# Mutating an antibody Fv against a CheW-like protein

The starting design is an antibody Fv that sits across several loops and adjoining helices of a CheW-like domain-containing protein from Methylophaga.

Target sequence: MSEQLHREQWLCFQVENEMYAHPAHQVREILSYIKPVPVPGSLACIEGVLNIRGEIVTIASCRHLLGMTRYAASEHIIIVETVVGLFGISVDEVDKIKLLNKEEMELTQASSDYSPVKATINDQQQLLILTDFDRCVKELENYE

Starting design: VH: QVQLQESGPGLVKPSQTLSLTCSFSGFSMIRDAVMIGWIRQPSGKGLEWLAYISGLNLINYNPSLKSRLTISKDTSKNQVSLKITSVTAADTAVYFCARQRNKAFDYWGQGTLVTVSS VL: DIQMTQSTSSLSASVGDRVTITCRASQRVGYGVAWYQQKPGKAVKLLIYYTDDLQSGVPSRFSGSGSGTDYTLTISSLQQEDFATYFCQQSLNGLLTFGQGTKLEIK

Structure prediction before any mutation:
């Protein structure tokens, strides 16, 4: 009973054959990859902008947020709700939604900062790296 | 031109905290989406990864040493620091900082020797 | 923890030889494997990343291969300047482990 109260839905996705997850309640939608319109002078992790149902949404590369600069095709863009508005995150491939117990999370020492990674969790012998795009996109906006 | 330079105390007494600083130039951690890591090498031995940090404070530590390690950055100074608490003679090594990209260290400093001795 | 084992600690070869250095992981580690060269008095140099990608500025005689648990660094025609110690590194889930090194000596 108490474990059911601490479970949350997380959207799982892959980057570089590693499994990541983001809180599903923050995900507005998932798009097939569309090349964003480049913005001159933006940070390396900013791919550009897209018009999503009348809103101009900044698209960042999850690979670059994680320090991976090798060129690889993205299959999907995850549109997330953040404190600075809608933000898009390109990922290699979206997988499925899992129900995870937040009490089983191992917080990173950087969880109090602007890190794109919040925690890890072992789900049935599969390590999931839990992301926090809400926090890191706020810091990215400050650099622009 | 990418450059990294380690600085440290040279000699540290047992049980004290070892503090190391990596000063770097020729790139930006956030603009270039790269990280800084620390690796050590005891005399005549192999390489041991200690920690890394990104410009967005993505941090990982070697699990066997995690309780004694703290990595931090000062982006305004292009510096990354590492602290190791409660040092012993086993912590005597050459300490390297290196830039990390694509899960590998593509540029290394020359290293700084730290000796733990009473 | 994932261990990377370089079973040969020292290897002797002549200029012009084809040399292979092997590294075995204690479990499957994927393609995030790197190889490094270390010479006395010089900075450590990245040779190969992602198993088989050649780092910029590294001579094409160096190549990497492998999958699962078994990885190799190959030098197709050994040169005098290739005398060094070589390390492999894995990076699964952001936790890094080096092999213990293989010292390559020129006959």
């Amino acid at each position: 009973m108490s474990e059911q109260l601490h479970r949350e839905q997380w959207l799982c996705f892959q980057v570089e054959n590693e499994m990541y997850a983001h809180p599903a309640h923050q995900v507005r939608e998932i798009l097939s990859y569309i090349k964003p319109v480049p913005v001159p002078g933006s940070l390396a992790c900013i791919e550009g902008v897209l018009n999503i149902r009348g809103e101009i949404v900044t698209i960042a590369s999850c690979r670059h947020l994680l320090g991976m600069t090798r060129y690889a095709a993205s299959e999907h863009i995850i549109i997330v709700e953040t404190v600075v508005g809608l933000f898009g995150i390109s990922v290699d491939e979206v997988d499925k939604i899992k129900l995870l117990n937040k009490e089983e999370m191992e917080l990173t020492q950087a969880s109090s900062d602007y890190s794109p990674v919040k925690a890890t969790i072992n789900d049935q012998q599969q390590l999931l790296i839990l992301t926090d795009f809400d926090r890191c996109v706020k810091e990215l906006e400050n650099y622009e | 031109q990418v450059q990294l330079q380690e600085s440290g105390p040279g000699l540290v007494k047992p049980s004290q905290t070892l503090s190391l600083t990596c000063s770097f130039s020729g790139f930006s951690m956030i603009r270039d989406a790269v990280m800084i890591g620390w690796i050590r090498q005891p005399s005549g031995k192999g390489l041991e990864w200690l920690a890394y940090i990104s410009g967005l404070n993505l941090i990982n530590y070697n699990p066997s040493l995690k309780s004694r390690l703290t990595i931090s950055k000062d982006t305004s100074k292009n510096q990354v620091s590492l602290k190791i608490t409660s040092v012993t003679a086993a912590d005597t090594a050459v300490y390297f900082c290196a830039r990390q990209r694509n899960k590998a260290f593509d540029y290394w400093g020359q290293g700084t020797l730290v000796t733990v001795s009473s | 923890d994932i261990q990377m084992t370089q079973s040969t600690s020292s290897l002797s070869a002549s200029v012009g030889d084809r040399v292979t250095i092997t590294c075995r992981a204690s479990q499957r580690v994927g393609y995030g494997v790197a190889w490094y060269q270390q010479k006395p008095g010089k900075a450590v140099k990245l040779l190969i990343y992602y198993t088989d990608d050649l780092q910029s500025g590294v001579p094409s005689r160096f190549s990497g291969s492998g999958s699962g648990t078994d990885y190799t660094l190959t030098i197709s025609s050994l040169q005098q300047e290739d005398f060094a110690t070589y390390f492999c590194q894995q990076s699964l889930n952001g936790l890094l482990t080096f092999g213990q090194g293989t010292k390559l000596e020129i006959k």

Every structure and outcome here is computed, and none is measured. Numbering runs sequentially along each chain, with no antibody scheme. Antibody residues are marked VH or VL, and unmarked residues belong to the target.

VH I30, M35, L56 and L58 rest on a largely hydrophobic surface that includes L43, L66, V117, L140 and Y143. CDR-H2 also meets the loop from Q109 to S115, CDR-H3 follows G67 to R70, and VL reaches E16, E18, R70 and L127. Each step mutates the parent sequence, meaning the best design so far, and is compared with it.

1. What does VL Y31N do in CDR-L1? The modelled interaction gets weaker, so the tyrosine stays. Its ring lies against E16, and the smaller asparagine probably cannot cover the same surface. The variant cannot be placed reliably on the target, which leaves its contacts unknown.

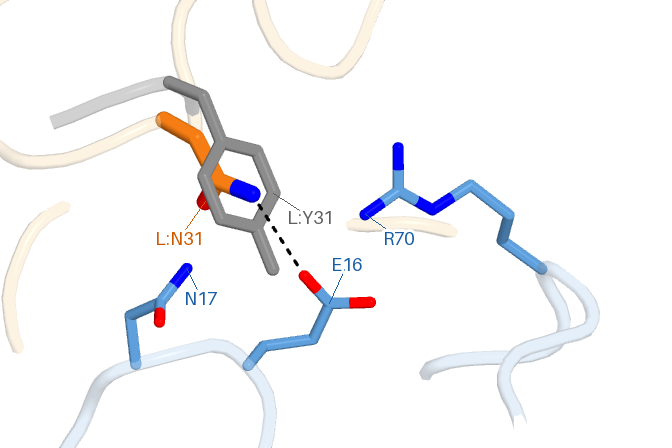
VL Y31N is shown near E16, N17 and R70, with the old side chain gray, the new one orange and target residues blue. Dashes in these pictures mark polar contacts in a single prediction; the text counts only contacts that most of the models share.

2. How does VH N102D fare in CDR-H3? It makes the modelled interaction much stronger and joins the parent sequence. Both residues pair backbones with G67, hydrogen-bond to the T69 side chain and the backbone of T69 and R70, and lie against those two residues. Elsewhere, VH N57 shifts from D113 to Y114. These contacts do not explain so large a gain, but a negative charge on an equally short side chain may better suit the backbone NH groups and the positive R70.

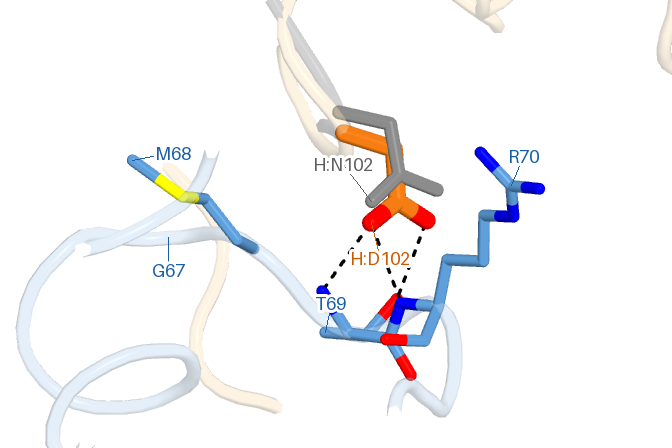
VH N102D is shown beside G67, M68, T69 and R70.

3. What follows from VL N93S in CDR-L3? The modelled interaction becomes much weaker, and the mutation is dropped. Serine keeps the hydrogen bond from its backbone to E18 but loses the asparagine's contact with L127. This suggests that the side chain needs enough length to reach that strand.

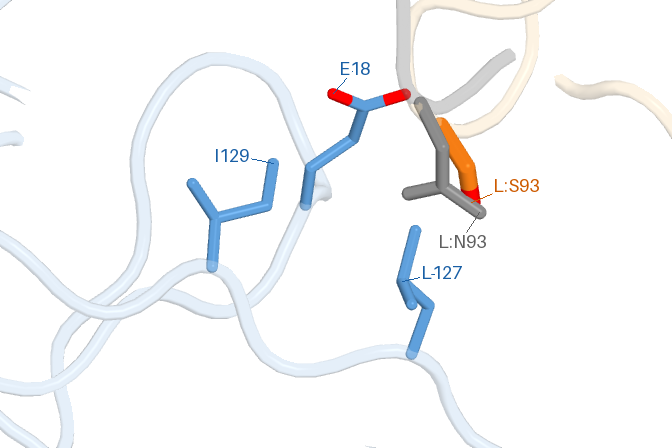
VL N93S is shown with E18, L127 and I129.

4. What about VH N57D in CDR-H2? The modelled interaction gets stronger, and this aspartate is carried forward too. Where asparagine only leans on Y114, aspartate hydrogen-bonds to the S111 and S112 side chains and the S112 backbone, while its own backbone bonds to S115. A carboxylate is a good hydrogen-bond acceptor, which plausibly suits this serine-rich loop.

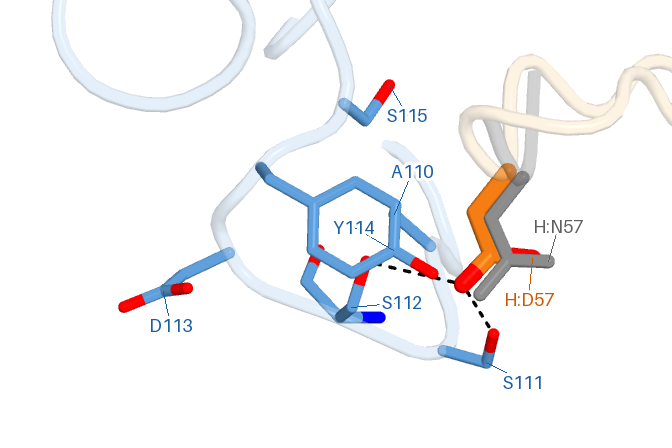
VH N57D is shown along the target loop from A110 to S115.

5. Does VL Y50N in CDR-L2 help or hurt? It leaves the modelled interaction much weaker and is set aside. Tyrosine hydrogen-bonds to E16 and lies against both E16 and R70, whereas asparagine reaches only R70. VH D102 also loses contact with M68, though VH R31 gains a hydrogen bond to the G41 backbone. The long aromatic side chain seems useful because it spans two target loops.

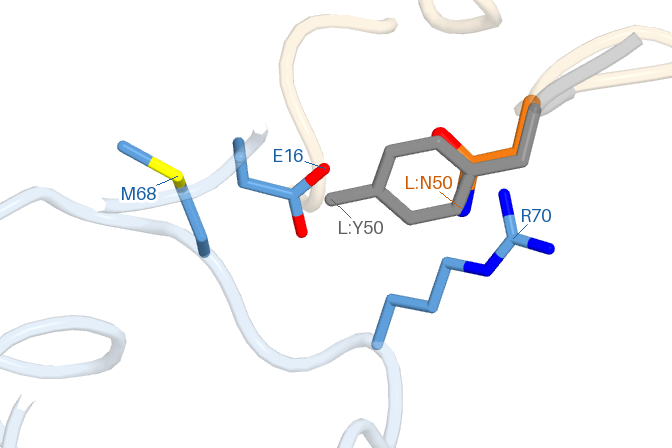
VL Y50N is shown with E16, M68 and R70.

6. What happens with VH D102Q? The modelled interaction is much weaker, so aspartate remains. In the parent sequence it fits closely along G67 to R70, while the glutamine variant yields no trustworthy arrangement. Glutamine is both longer and neutral, and either difference could upset the hydrogen bonds to that loop.

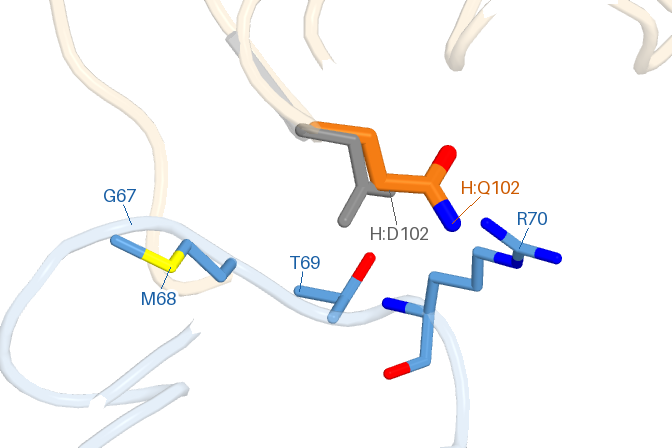
VH D102Q is laid onto the parent's pose beside G67 to R70.

7. How do VH D57H and VH D102N do together? The modelled interaction gets much weaker, and neither is kept. The two aspartates normally bond to the loops around S112 and T69, and the variant's placement is too uncertain to show what survives. Step 2 suggests that asparagine at VH 102 is costly in itself, so the histidine's share is unknown.

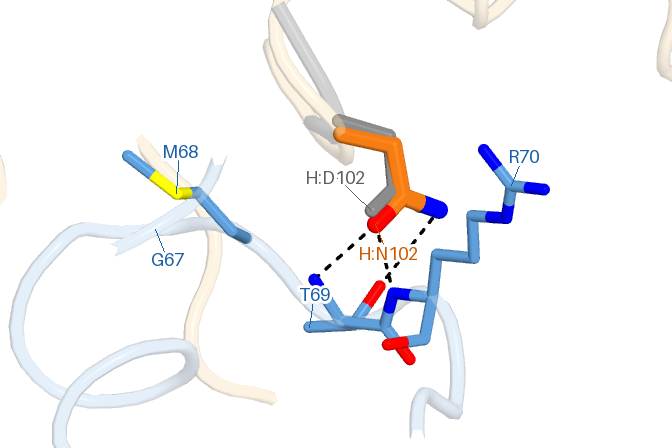
VH D102N is shown with G67, M68, T69 and R70.

8. What comes of pairing VH K103R with VL L92V? The modelled interaction grows stronger, and both enter the parent sequence. In CDR-H3, arginine keeps the lysine's salt bridges to E16 and E18 and gives up its contact with M68. In CDR-L3, leucine and valine alike only graze E18. Arginine's broad charged group may suit the two glutamates better, but the contacts show no clear gain, and neither mutation can be credited alone.

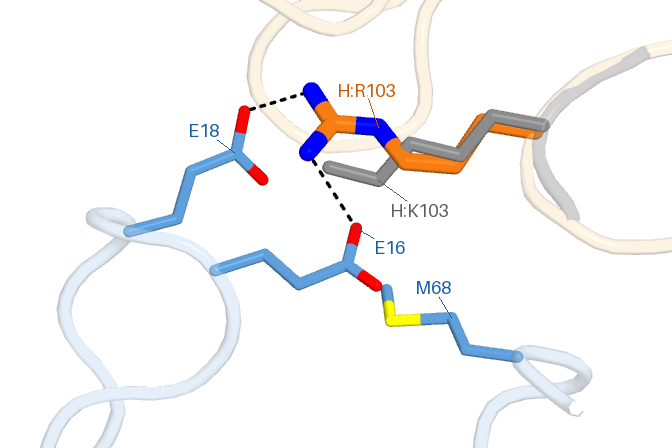
VH K103R is shown near E16, E18 and M68.

9. Where do VH M35V and VH D102E lead? They make the modelled interaction much weaker and are discarded. The parent's methionine touches L66 from CDR-H1 and its aspartate bonds to T69 and R70, but the variant has no dependable pose. Glutamate preserves the charge, so its extra length may be the problem, although valine could also fall short of L66.

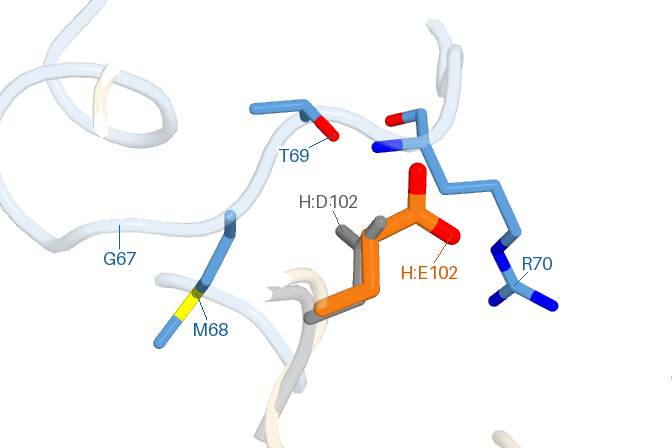
VH D102E is overlaid on the parent's pose next to G67 to R70.

10. What is the effect of VH A33L with VH D57N? The modelled interaction becomes much weaker, and the parent sequence stands. In CDR-H1, leucine adds A44, C45 and T69 to the alanine's contact with H64, and VL picks up contacts with N17 and I129. However, VH N57 merely brushes the loop that aspartate bonds to. The VH R31 backbone bond to A44 also goes, as do the framework links from VH K66 to E106 and VH K73 to Y114. The bulkier leucine may shift the antibody, though its effect is not isolated.

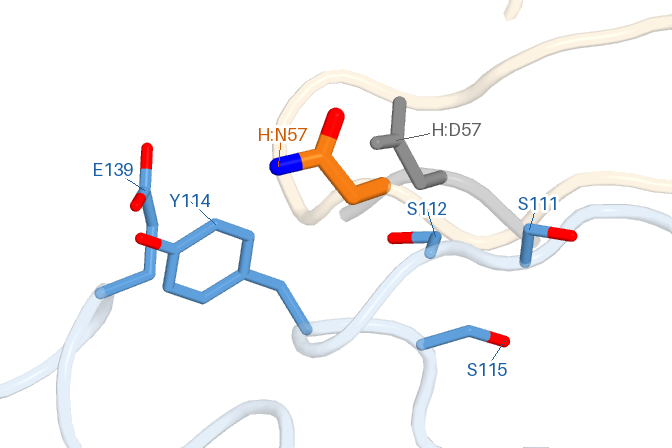
VH D57N is shown with S111, S112, Y114, S115 and E139.

11. And VH D57N by itself? The modelled interaction gets weaker, so aspartate is retained. Asparagine still touches and hydrogen-bonds to S112, but the Y114 contact, the backbone bond to S115 and the VH K66 salt bridge to E106 disappear. The drop is smaller than in step 10, suggesting that VH A33L adds a cost there.

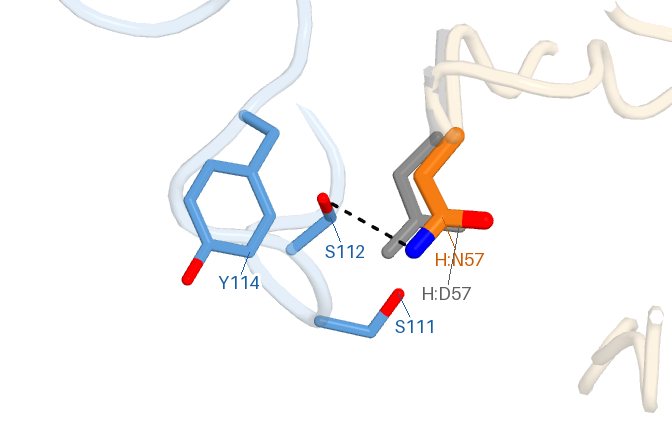
VH D57N is shown beside S111, S112 and Y114.

12. How does the design respond to VH M35Q and VH D102I? Its modelled interaction is much weaker, and both are dropped. No reliable structure emerges, so chemistry is the only guide. Glutamine brings a polar group to where methionine meets L66, and isoleucine cannot make the aspartate's side-chain hydrogen bonds to T69 and R70. Either could account for the loss.

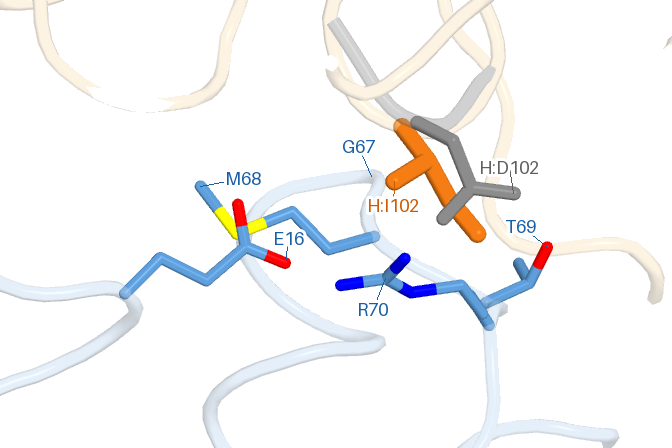
VH D102I is laid onto the parent's pose near E16 and G67 to R70.

13. What if VH D57N comes with VL V92N? The modelled interaction gets weaker, leaving the parent sequence as it is. VH N57 touches S112 and Y114 without the aspartate's hydrogen bonds, although VH L56 gains a backbone bond to S115. VL N92, like valine, hardly meets E18. The result resembles step 11, so the VH mutation may be enough to explain it.

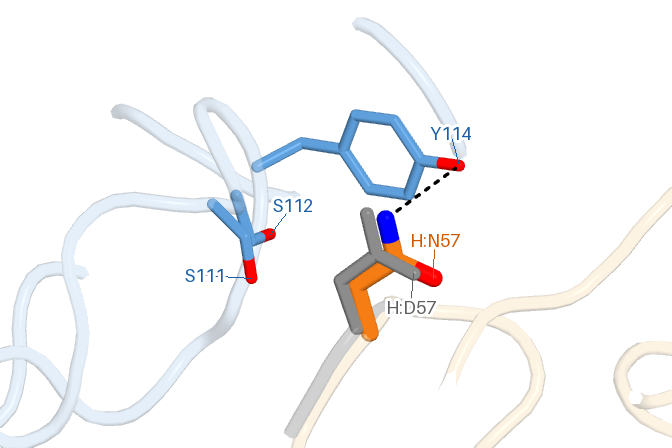
VH D57N is shown near S111, S112 and Y114.

14. What do VH L56F and VL D53E change? The modelled interaction stays about the same, and the pair is not adopted. In CDR-H2, phenylalanine keeps L140 while trading P116 and E139 for C45 and L65. In CDR-L2, glutamate preserves the salt bridge to R70 but no longer packs against it. VH R103 gains a bond to the E16 backbone, while VH M35, K73 and R101 lose their respective contacts with L66, Y114 and T69. The gains and losses may simply cancel.

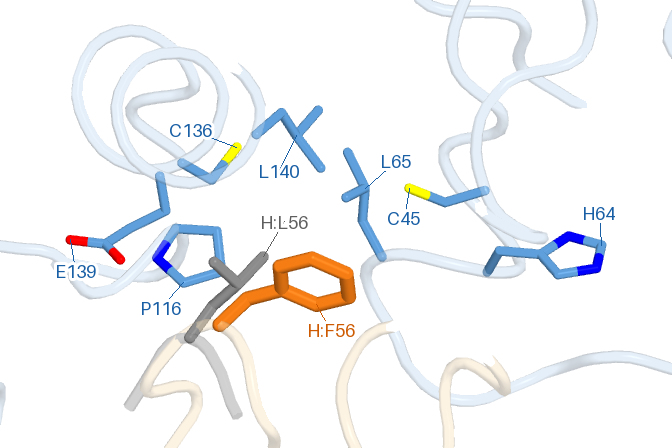
VH L56F is shown among C45, H64, L65, P116, C136, E139 and L140.

15. How does VH D102L turn out? The modelled interaction gets much weaker, and aspartate stays. Leucine branches as aspartate does but has no charge and no side-chain oxygen to bond to T69 and R70. Shape alone therefore seems insufficient, although the variant's pose is too uncertain to confirm this.

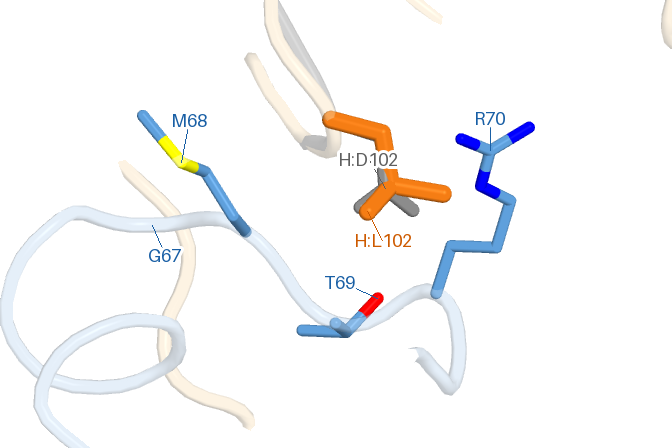
VH D102L is overlaid on the parent's pose beside G67 to R70.

16. What does VL Y31K bring? The modelled interaction becomes weaker, so tyrosine is kept. Lysine loses the ring's contact with E16 and sits near R70, where the positive charges probably repel. VH D102 is no longer close to the like-charged E16, but VH R103 loses its salt bridge to that residue. Together with step 1, this suggests that the ring's packing matters.

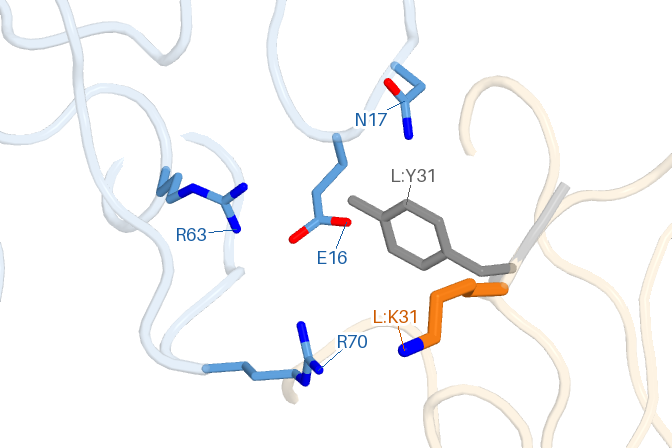
VL Y31K is shown with E16, N17, R63 and R70.

The best design in the series is the one from step 8, carrying VH N57D, VH N102D, VH K103R and VL L92V. Its modelled interaction is much stronger than the starting design's, and its interface is predicted with confidence.

Final design: VH: QVQLQESGPGLVKPSQTLSLTCSFSGFSMIRDAVMIGWIRQPSGKGLEWLAYISGLDLINYNPSLKSRLTISKDTSKNQVSLKITSVTAADTAVYFCARQRDRAFDYWGQGTLVTVSS VL: DIQMTQSTSSLSASVGDRVTITCRASQRVGYGVAWYQQKPGKAVKLLIYYTDDLQSGVPSRFSGSGSGTDYTLTISSLQQEDFATYFCQQSVNGLLTFGQGTKLEIK

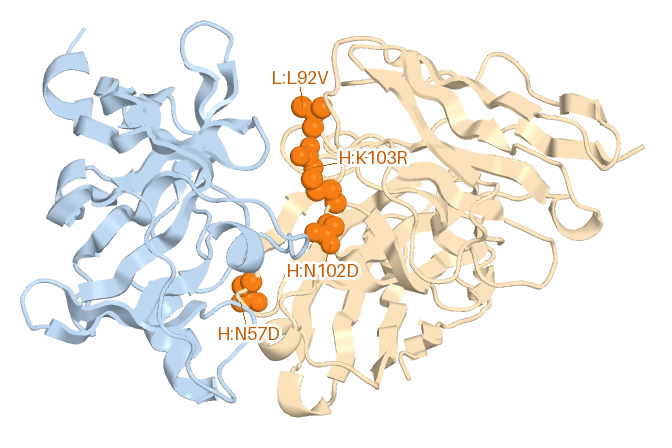
The whole final complex is shown with the target pale blue, the antibody pale orange and side chains that differ from the start as orange spheres.

Against this target, the predictions most clearly favor short, acidic side chains that hydrogen-bond into loops: aspartate at VH 102 for T69 and R70, and aspartate at VH 57 for the loop around S112. They also favor tyrosines at VL 31 and VL 50 against E16, and an asparagine at VL 93 that reaches L127. The best design sets a positive VH 103 against E16 and E18, an acidic VL 53 against R70, and hydrophobic VH 30, 35, 56 and 58 against the nonpolar surface, though none of these is varied alone.

The predictions argue against neutral or longer residues at VH 102, asparagine at VH 57, smaller side chains at VL 31, 50 or 93, and a lysine at VL 31 near R70. Less certainly, they also disfavor added bulk at VH 33, even when it touches more of the target.